# Reading a nanobody interface, substitution by substitution

The target is a colicin D immunity protein domain-containing protein from Halobacteria.

Target sequence: MNDKDIIQKYSKLIQRFIQNETTASEFSDEYLDEFIEEDGEFSEETYEILQNMFAEAEAYCENPELRGERDIGEAELRNVATETATKLEQRLKDTDC

Starting nanobody, numbered sequentially along the chain: EVQLVESGGGLVQPGGSLRLSCAASGRTFGIASMGWYRQAPGKGRELVAGISSSGGDTGYADSVKGRFTISRDNAKNTLYLQMNSLRPEDTAVYYCAFVKGGGFRGGSGKAYYWGQGTLVTVSS

Modelled complex:
Amino acid sequence: MNDKDIIQKYSKLIQRFIQNETTASEFSDEYLDEFIEEDGEFSEETYEILQNMFAEAEAYCENPELRGERDIGEAELRNVATETATKLEQRLKDTDC
Amino acid sequence: EVQLVESGGGLVQPGGSLRLSCAASGRTFGIASMGWYRQAPGKGRELVAGISSSGGDTGYADSVKGRFTISRDNAKNTLYLQMNSLRPEDTAVYYCAFVKGGGFRGGSGKAYYWGQGTLVTVSS
């Protein structure tokens, strides 16, 4: 599996959340499950983008009373997800050659 | 491929100590919060201790506070649990896990990846 296939898989997962097809909790769980078992071959640039989204998905905590300093809520998760989708789209254009 | 492999379990007398280790493979150890869970016979798995990716934030179940210490060495991709003043009720299979943040502070963290487990038996 190359960069293009990896980027398309994660972009699809992220777009479902952006389009409200999944909840923040569903997206967070799905992203963590997918990324932790990921064994595909991809560039360091793509890895860094996906790793950053992983760190934010892990920091997502639905219950505000349980959040620590580094934890985030849905609004922050959506902002990062939107940024990540943009970065992945840009990476996809860079790898089409 | 990610793997979490626990070691250090065994038979120990009440009042004794054990140190569990969890060796991780893959790139995610340094960016993931982690925890130790245990499962006693006939019971569900419960969070024992959790630690943030940097090691700066820890949480413990009330039943182990003051006796157990969680730590991590990100250079060695290894998670540790120091268990002191062991009691027969600490007997369980202990699992290393990747844990979502936030929740582990209340002793109720949500694991999304599990190791294979190591048995700890506390008996005279």

All structures and outcomes here are computed rather than measured, with each effect judged by comparing predicted interfaces.

## 1. Positions 27, 104 and 112

Problem: The binder gets leucine in place of Arg27, aspartate in place of Phe104 and tryptophan in place of Tyr112. Arg27 in CDR1 pairs with target Glu44 and rests on Tyr47. In CDR3, Phe104 has no stable contact, while Tyr112 lies against target Leu32, Ile36 and Phe54. How does the variant fare?

Solution: It underperforms in silico, so the starting design remains the incumbent. The model cannot place it reliably. Losing a salt bridge or crowding a hydrophobic patch could each be responsible.

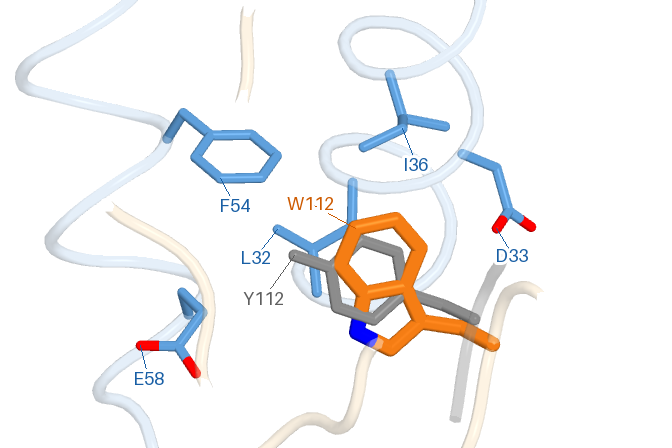
Tryptophan in place of Tyr112 near target Leu32, Ile36 and Phe54, with the old side chain gray, the new one orange and target residues blue. These views use one predicted model apiece and draw its polar contacts as dashes; the text goes by what most predictions agree on, which may be fewer bonds.

## 2. Positions 31 and 54

Problem: Binder Ile31 in CDR1 sits against target Gln51 and Phe54, and binder Ser54 in CDR2 grazes target Arg70. What follows from tyrosine in place of Ile31 and arginine in place of Ser54?

Solution: A predicted loss, and the incumbent stays. No dependable pose emerges, though a new positive charge near target Arg70 is a plausible liability.

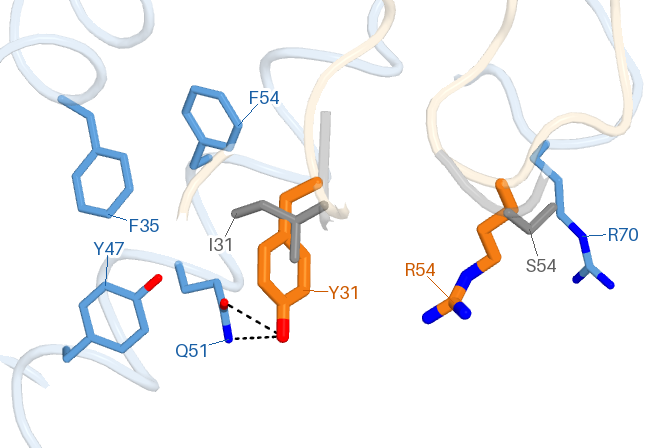
Tyrosine in place of Ile31 and arginine in place of Ser54, with target Gln51, Phe54 and Arg70.

## 3. Positions 27, 98 and 110

Problem: This binder carries glutamate in place of Arg27, valine in place of Phe98 and arginine in place of Lys110. The old residues meet target Glu44 and Tyr47, Ile36, and Asp29, respectively. Does that help?

Solution: The variant underperforms in silico and is dropped. Its placement is uncertain, but the charge reversal at 27 could turn attraction to target Glu44 into repulsion.

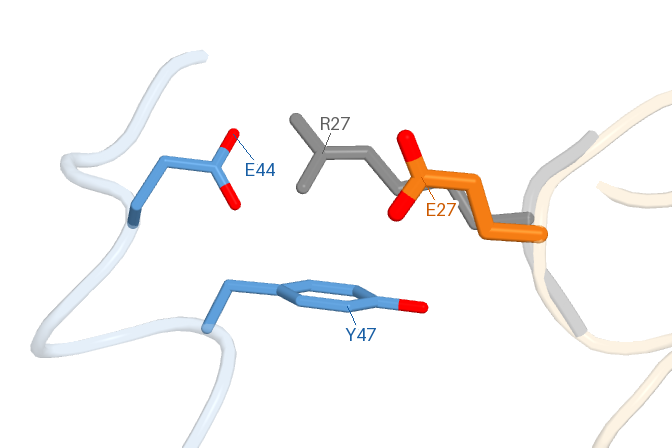
Glutamate in place of Arg27, overlaid on the earlier pose beside target Glu44 and Tyr47.

## 4. Positions 31, 104 and 113

Problem: Binder Ile31 touches target Gln51 and Phe54, binder Phe104 has no regular partner, and Tyr113 in CDR3 leans on target Ile36 and Glu37. What happens with phenylalanine in place of Ile31, aspartate in place of Phe104 and arginine in place of Tyr113?

Solution: A large predicted gain makes this the incumbent, with all three substitutions carried forward. Phe31 adds target Tyr47 to its contacts, while Asp104 finds no steady partner. Arg113 still touches target Ile36, forms salt bridges with Asp33 and Glu37, and hydrogen-bonds to the Asp33 backbone. Elsewhere, binder Val2 shifts to target Glu37, and Arg27 trades its bridge to target Glu44 for packing on Glu38. Matching an acidic patch with arginine is an appealing explanation, but no substitution is isolated.

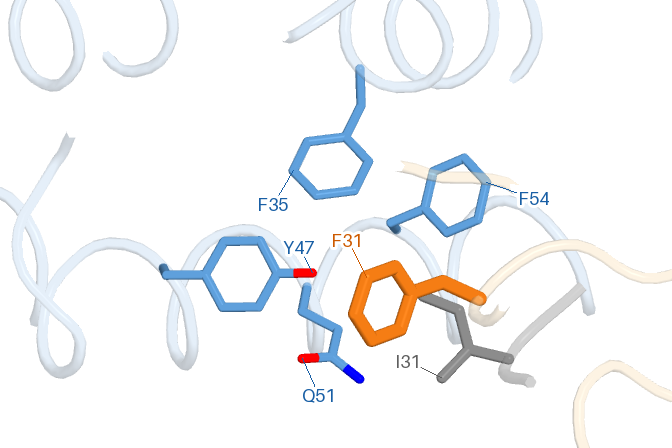
Phenylalanine in place of Ile31, among target Phe35, Tyr47, Gln51 and Phe54.

## 5. Positions 98 and 102

Problem: In CDR3, Phe98 rests on target Ile36 and Gly102 brushes target Asp71. How do tyrosine in place of Phe98 and aspartate in place of Gly102 compare?

Solution: They underperform in silico, leaving the incumbent unchanged. Tyr98 keeps the ring's contact, but Asp102 brings a negative charge close to target Asp71. Repulsion is the likely cost.

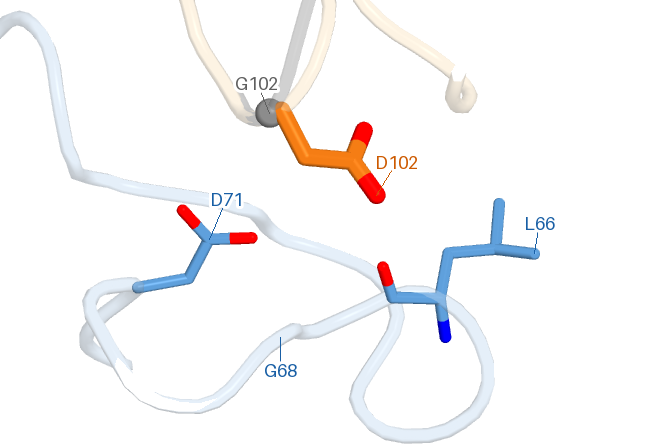
Aspartate in place of Gly102, near target Leu66, Gly68 and Asp71.

## 6. Positions 33 and 57

Problem: Ser33 in CDR1 hydrogen-bonds to target Glu58 through backbone and side chain, and Asp57 in CDR2 pairs with target Arg70. What comes of histidine in place of Ser33 and glutamine in place of Asp57?

Solution: The predicted loss is large, and neither is kept. His33 preserves the hydrogen bonding, whereas neutral Gln57 merely lies against target Arg70. The missing salt bridge is the more obvious suspect.

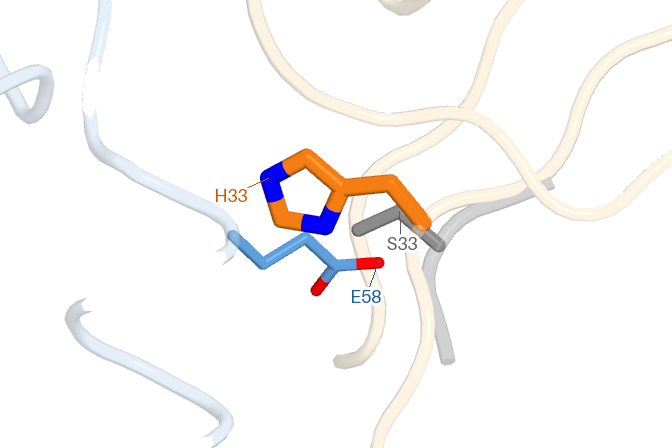
Histidine in place of Ser33, beside target Glu58.

## 7. Positions 105 and 112

Problem: Arg105 in CDR3 bridges to target Asp71, though it also sits near the positive Arg70. Binder Tyr112 covers target Leu32 and Ile36. What is the effect of glutamine in place of Arg105 and phenylalanine in place of Tyr112?

Solution: The variant underperforms the incumbent by a wide margin in silico. Phe112 retains the packing, but Gln105 holds on to nothing. The bridge to target Asp71 may outweigh the nearby like charge, although the lost tyrosine hydroxyl could also matter.

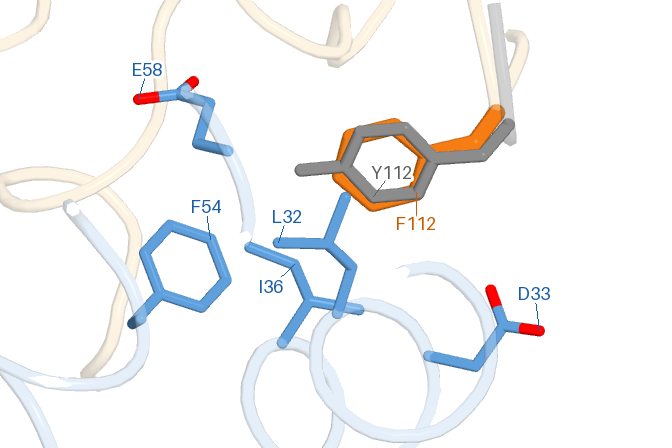
Phenylalanine in place of Tyr112, with target Leu32, Asp33 and Ile36.

## 8. Positions 101 and 102

Problem: Gly101 in CDR3 makes a backbone-to-backbone hydrogen bond with target Glu58, and its neighbor Gly102 skims target Asp71. What about glutamate in place of Gly101 and serine in place of Gly102?

Solution: This is a predicted loss, so the incumbent stands. Glu101 gives up the hydrogen bond and faces the like-charged target Glu58, while Ser102 makes only glancing contact. Binder Arg105 also loses its salt bridge, suggesting that repulsion unsettles the loop.

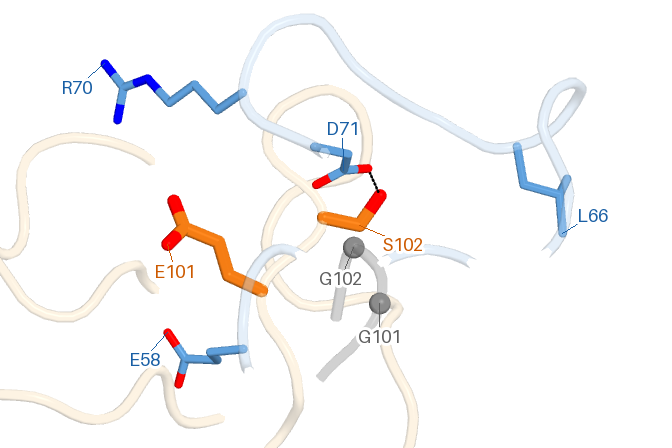
Glutamate in place of Gly101 and serine in place of Gly102 near target Glu58, Leu66 and Asp71, with the old binder overlaid on the new pose.

## 9. Positions 31 and 33

Problem: Binder Phe31 contacts target Tyr47, Gln51 and Phe54, and binder Ser33 hydrogen-bonds to target Glu58. Where do isoleucine in place of Phe31 and tyrosine in place of Ser33 leave the design?

Solution: About level in silico, and the incumbent is retained. Ile31 exchanges target Tyr47 for Phe35. Tyr33 keeps the backbone bond to target Glu58, with packing replacing the side-chain bond. Both positions seem tolerant, unless their effects cancel, so Phe31 may not explain the gain in variant 4.

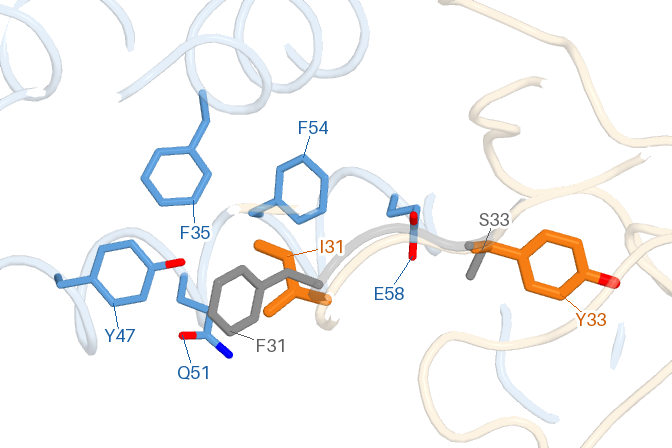
Isoleucine in place of Phe31 and tyrosine in place of Ser33, with target Phe35, Tyr47, Phe54 and Glu58.

## 10. Positions 32 and 112

Problem: Ala32 in CDR1 nestles against target Phe54, and binder Tyr112 against target Leu32 and Ile36. How does the binder do with leucine in place of Ala32 and lysine in place of Tyr112?

Solution: It shows a large predicted loss and is set aside. With no trustworthy pose, the reasons are guesses: leucine may be too bulky, and lysine may cover the hydrophobic patch poorly.

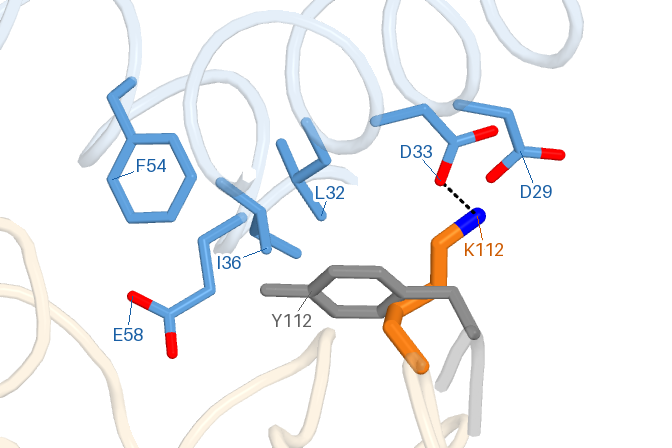
Lysine in place of Tyr112, near target Asp29, Leu32, Asp33 and Ile36.

## 11. Positions 109 and 113

Problem: Gly109 in CDR3 has no lasting contact, while binder Arg113 engages target Asp33, Ile36 and Glu37. What results from glutamate in place of Gly109 and tyrosine in place of Arg113?

Solution: The variant heavily underperforms in silico, and the incumbent holds. The complex is not reliably modelled. Both substitutions make the binder more negative, which probably suits this acidic surface poorly.

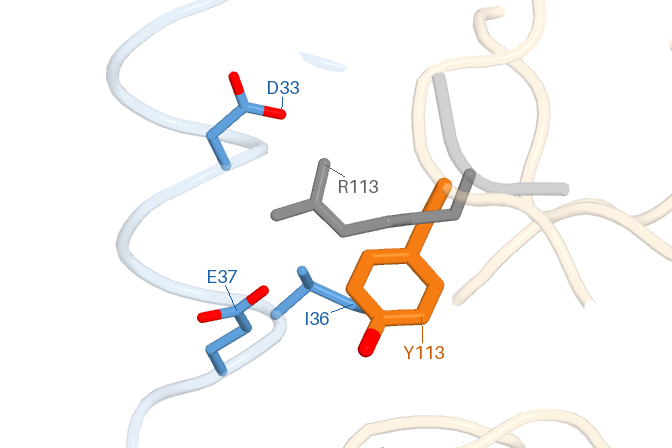
Tyrosine in place of Arg113, with target Asp33, Ile36 and Glu37.

## 12. Positions 28 and 102

Problem: Thr28 in CDR1 touches target Phe35 and Ile36 and hydrogen-bonds to the Ile36 backbone. Binder Gly102 just reaches target Asp71. What changes with leucine in place of Thr28 and asparagine in place of Gly102?

Solution: A large predicted loss rules the pair out. Leu28 extends to target Tyr47 but cannot make the hydrogen bond. Asn102 has no steady contact, and binder Arg105 parts from target Asp71. Extra hydrophobic contact apparently fails to repay the lost polar ones.

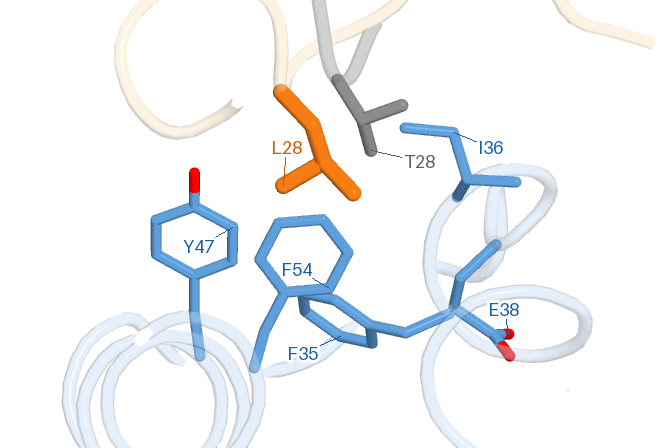
Leucine in place of Thr28, among target Phe35, Ile36 and Tyr47.

## 13. Positions 33, 112 and 113

Problem: The binder takes isoleucine in place of Ser33, arginine in place of Tyr112 and leucine in place of Arg113. The old residues contact target Glu58, the Leu32 and Ile36 patch, and Asp33, Ile36 and Glu37, respectively. How does it compare?

Solution: It underperforms badly in silico and is discarded. No convincing pose is found. Putting charge by the hydrophobic patch and a nonpolar residue by the acids plausibly mismatches both sites.

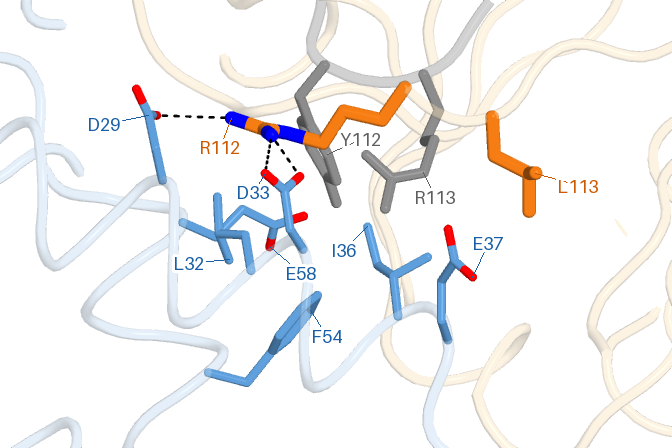
Arginine in place of Tyr112 and leucine in place of Arg113, with target Leu32, Asp33, Ile36 and Glu37.

## 14. Positions 32, 112 and 113

Problem: Binder Ala32 meets target Phe54, Tyr112 covers target Leu32 and Ile36, and Arg113 pairs with target Asp33 and Glu37. What do isoleucine in place of Ala32, arginine in place of Tyr112 and tyrosine in place of Arg113 bring?

Solution: A large predicted loss, so the incumbent continues. Ile32 touches target Phe54 and Glu58. Arg112 bridges to target Asp29 and Asp33 but abandons the hydrophobic packing, and Tyr113 offers target Asp33 and Glu37 neutral hydrogen bonds. New salt bridges may not compensate for the lost packing and the lost charge at 113.

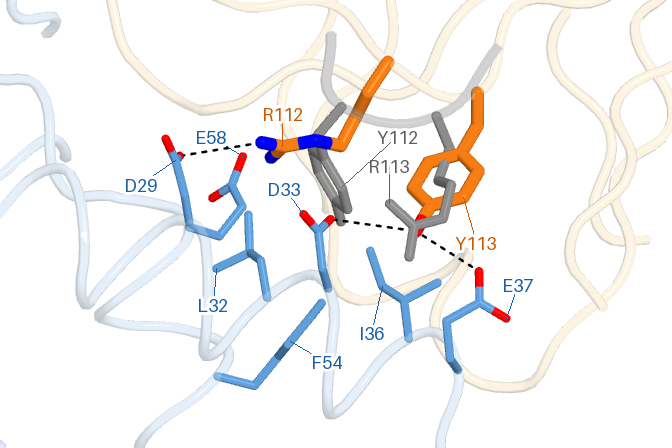
Tyrosine in place of Arg113 and arginine in place of Tyr112, with target Asp29, Asp33, Ile36 and Glu37.

## 15. Positions 102 and 103

Problem: In CDR3, Gly102 only brushes target Asp71, and Gly103 has no consistent contact. What happens with tryptophan in place of Gly102 and phenylalanine in place of Gly103?

Solution: The variant outperforms in silico and becomes the incumbent. Neither ring touches the target steadily, so direct contacts do not explain the gain. New backbone hydrogen bonds join binder Asp104 to target Gly68 and binder Gly106 to target Leu66, while binder Gly101 loses its bond to target Glu58. Replacing flexible glycines may favor a different loop shape.

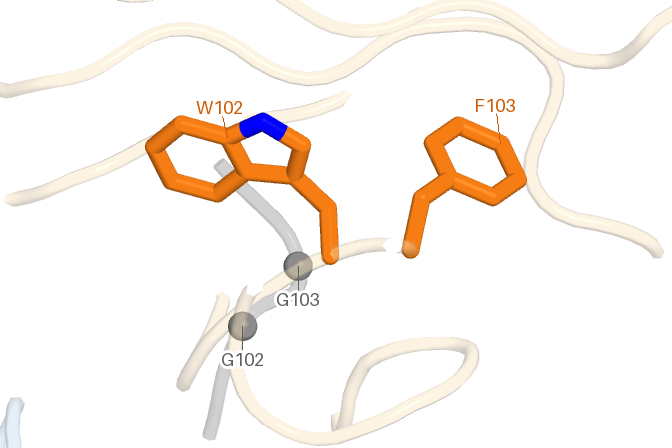
Tryptophan in place of Gly102 and phenylalanine in place of Gly103, with the old binder overlaid on the new pose and no target residue close enough to draw.

## 16. Positions 32, 104 and 113

Problem: Binder Ala32 touches target Phe54, Asp104 bonds to target Gly68 through the backbone, and Arg113 pairs with target Asp33 and Glu37. How do asparagine in place of Ala32, tyrosine in place of Asp104 and asparagine in place of Arg113 perform?

Solution: The predicted loss is large, and the incumbent stays. The model finds no reliable arrangement. Removing the charge at 113 is a likely contributor, as every variant that does so fares much worse.

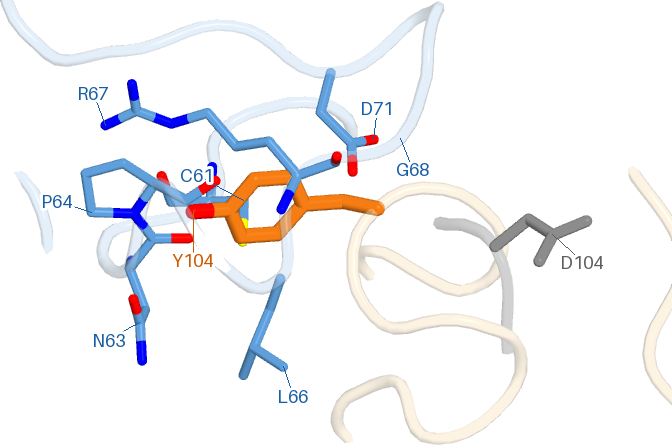
Tyrosine in place of Asp104, overlaid on the earlier pose near target Leu66, Arg67 and Gly68.

## What the predictions favor

The best design is variant 15, which differs from the start by Phe31, Trp102, Phe103, Asp104 and Arg113. It far outperforms the start in silico, with a moderately confident predicted interface.

Final sequence: EVQLVESGGGLVQPGGSLRLSCAASGRTFGFASMGWYRQAPGKGRELVAGISSSGGDTGYADSVKGRFTISRDNAKNTLYLQMNSLRPEDTAVYYCAFVKGWFDRGGSGKAYRWGQGTLVTVSS

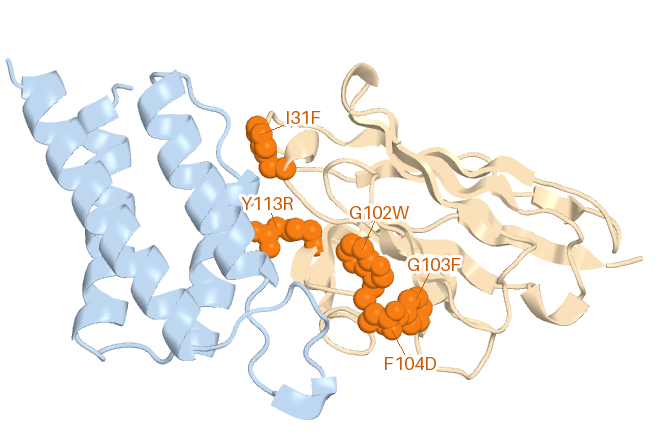
The final complex, with the target pale blue, the binder pale orange and side chains that differ from the start as orange spheres.

The predictions favor positive side chains facing the target's acids: binder Arg113 at Asp33 and Glu37, Arg105 at Asp71, and Lys100 and Lys110 at Asp29. Target Arg70 instead suits an acid, binder Asp57.

For packing, they favor binder Tyr112 on target Leu32 and Ile36, with Phe98 also on Ile36. Target Phe54 suits a small residue at binder position 32 and phenylalanine or isoleucine at 31. Binder Thr28 and Ser33 supply hydrogen bonds to target Ile36 and Glu58, and aromatics at 102 and 103 may help indirectly by shaping CDR3.

The models disfavor acids at binder positions 101 and 102, charge at 112, larger residues at 32 and neutral replacements at 57, 105 or 113. Every variant combines substitutions, so each of these preferences remains an inference.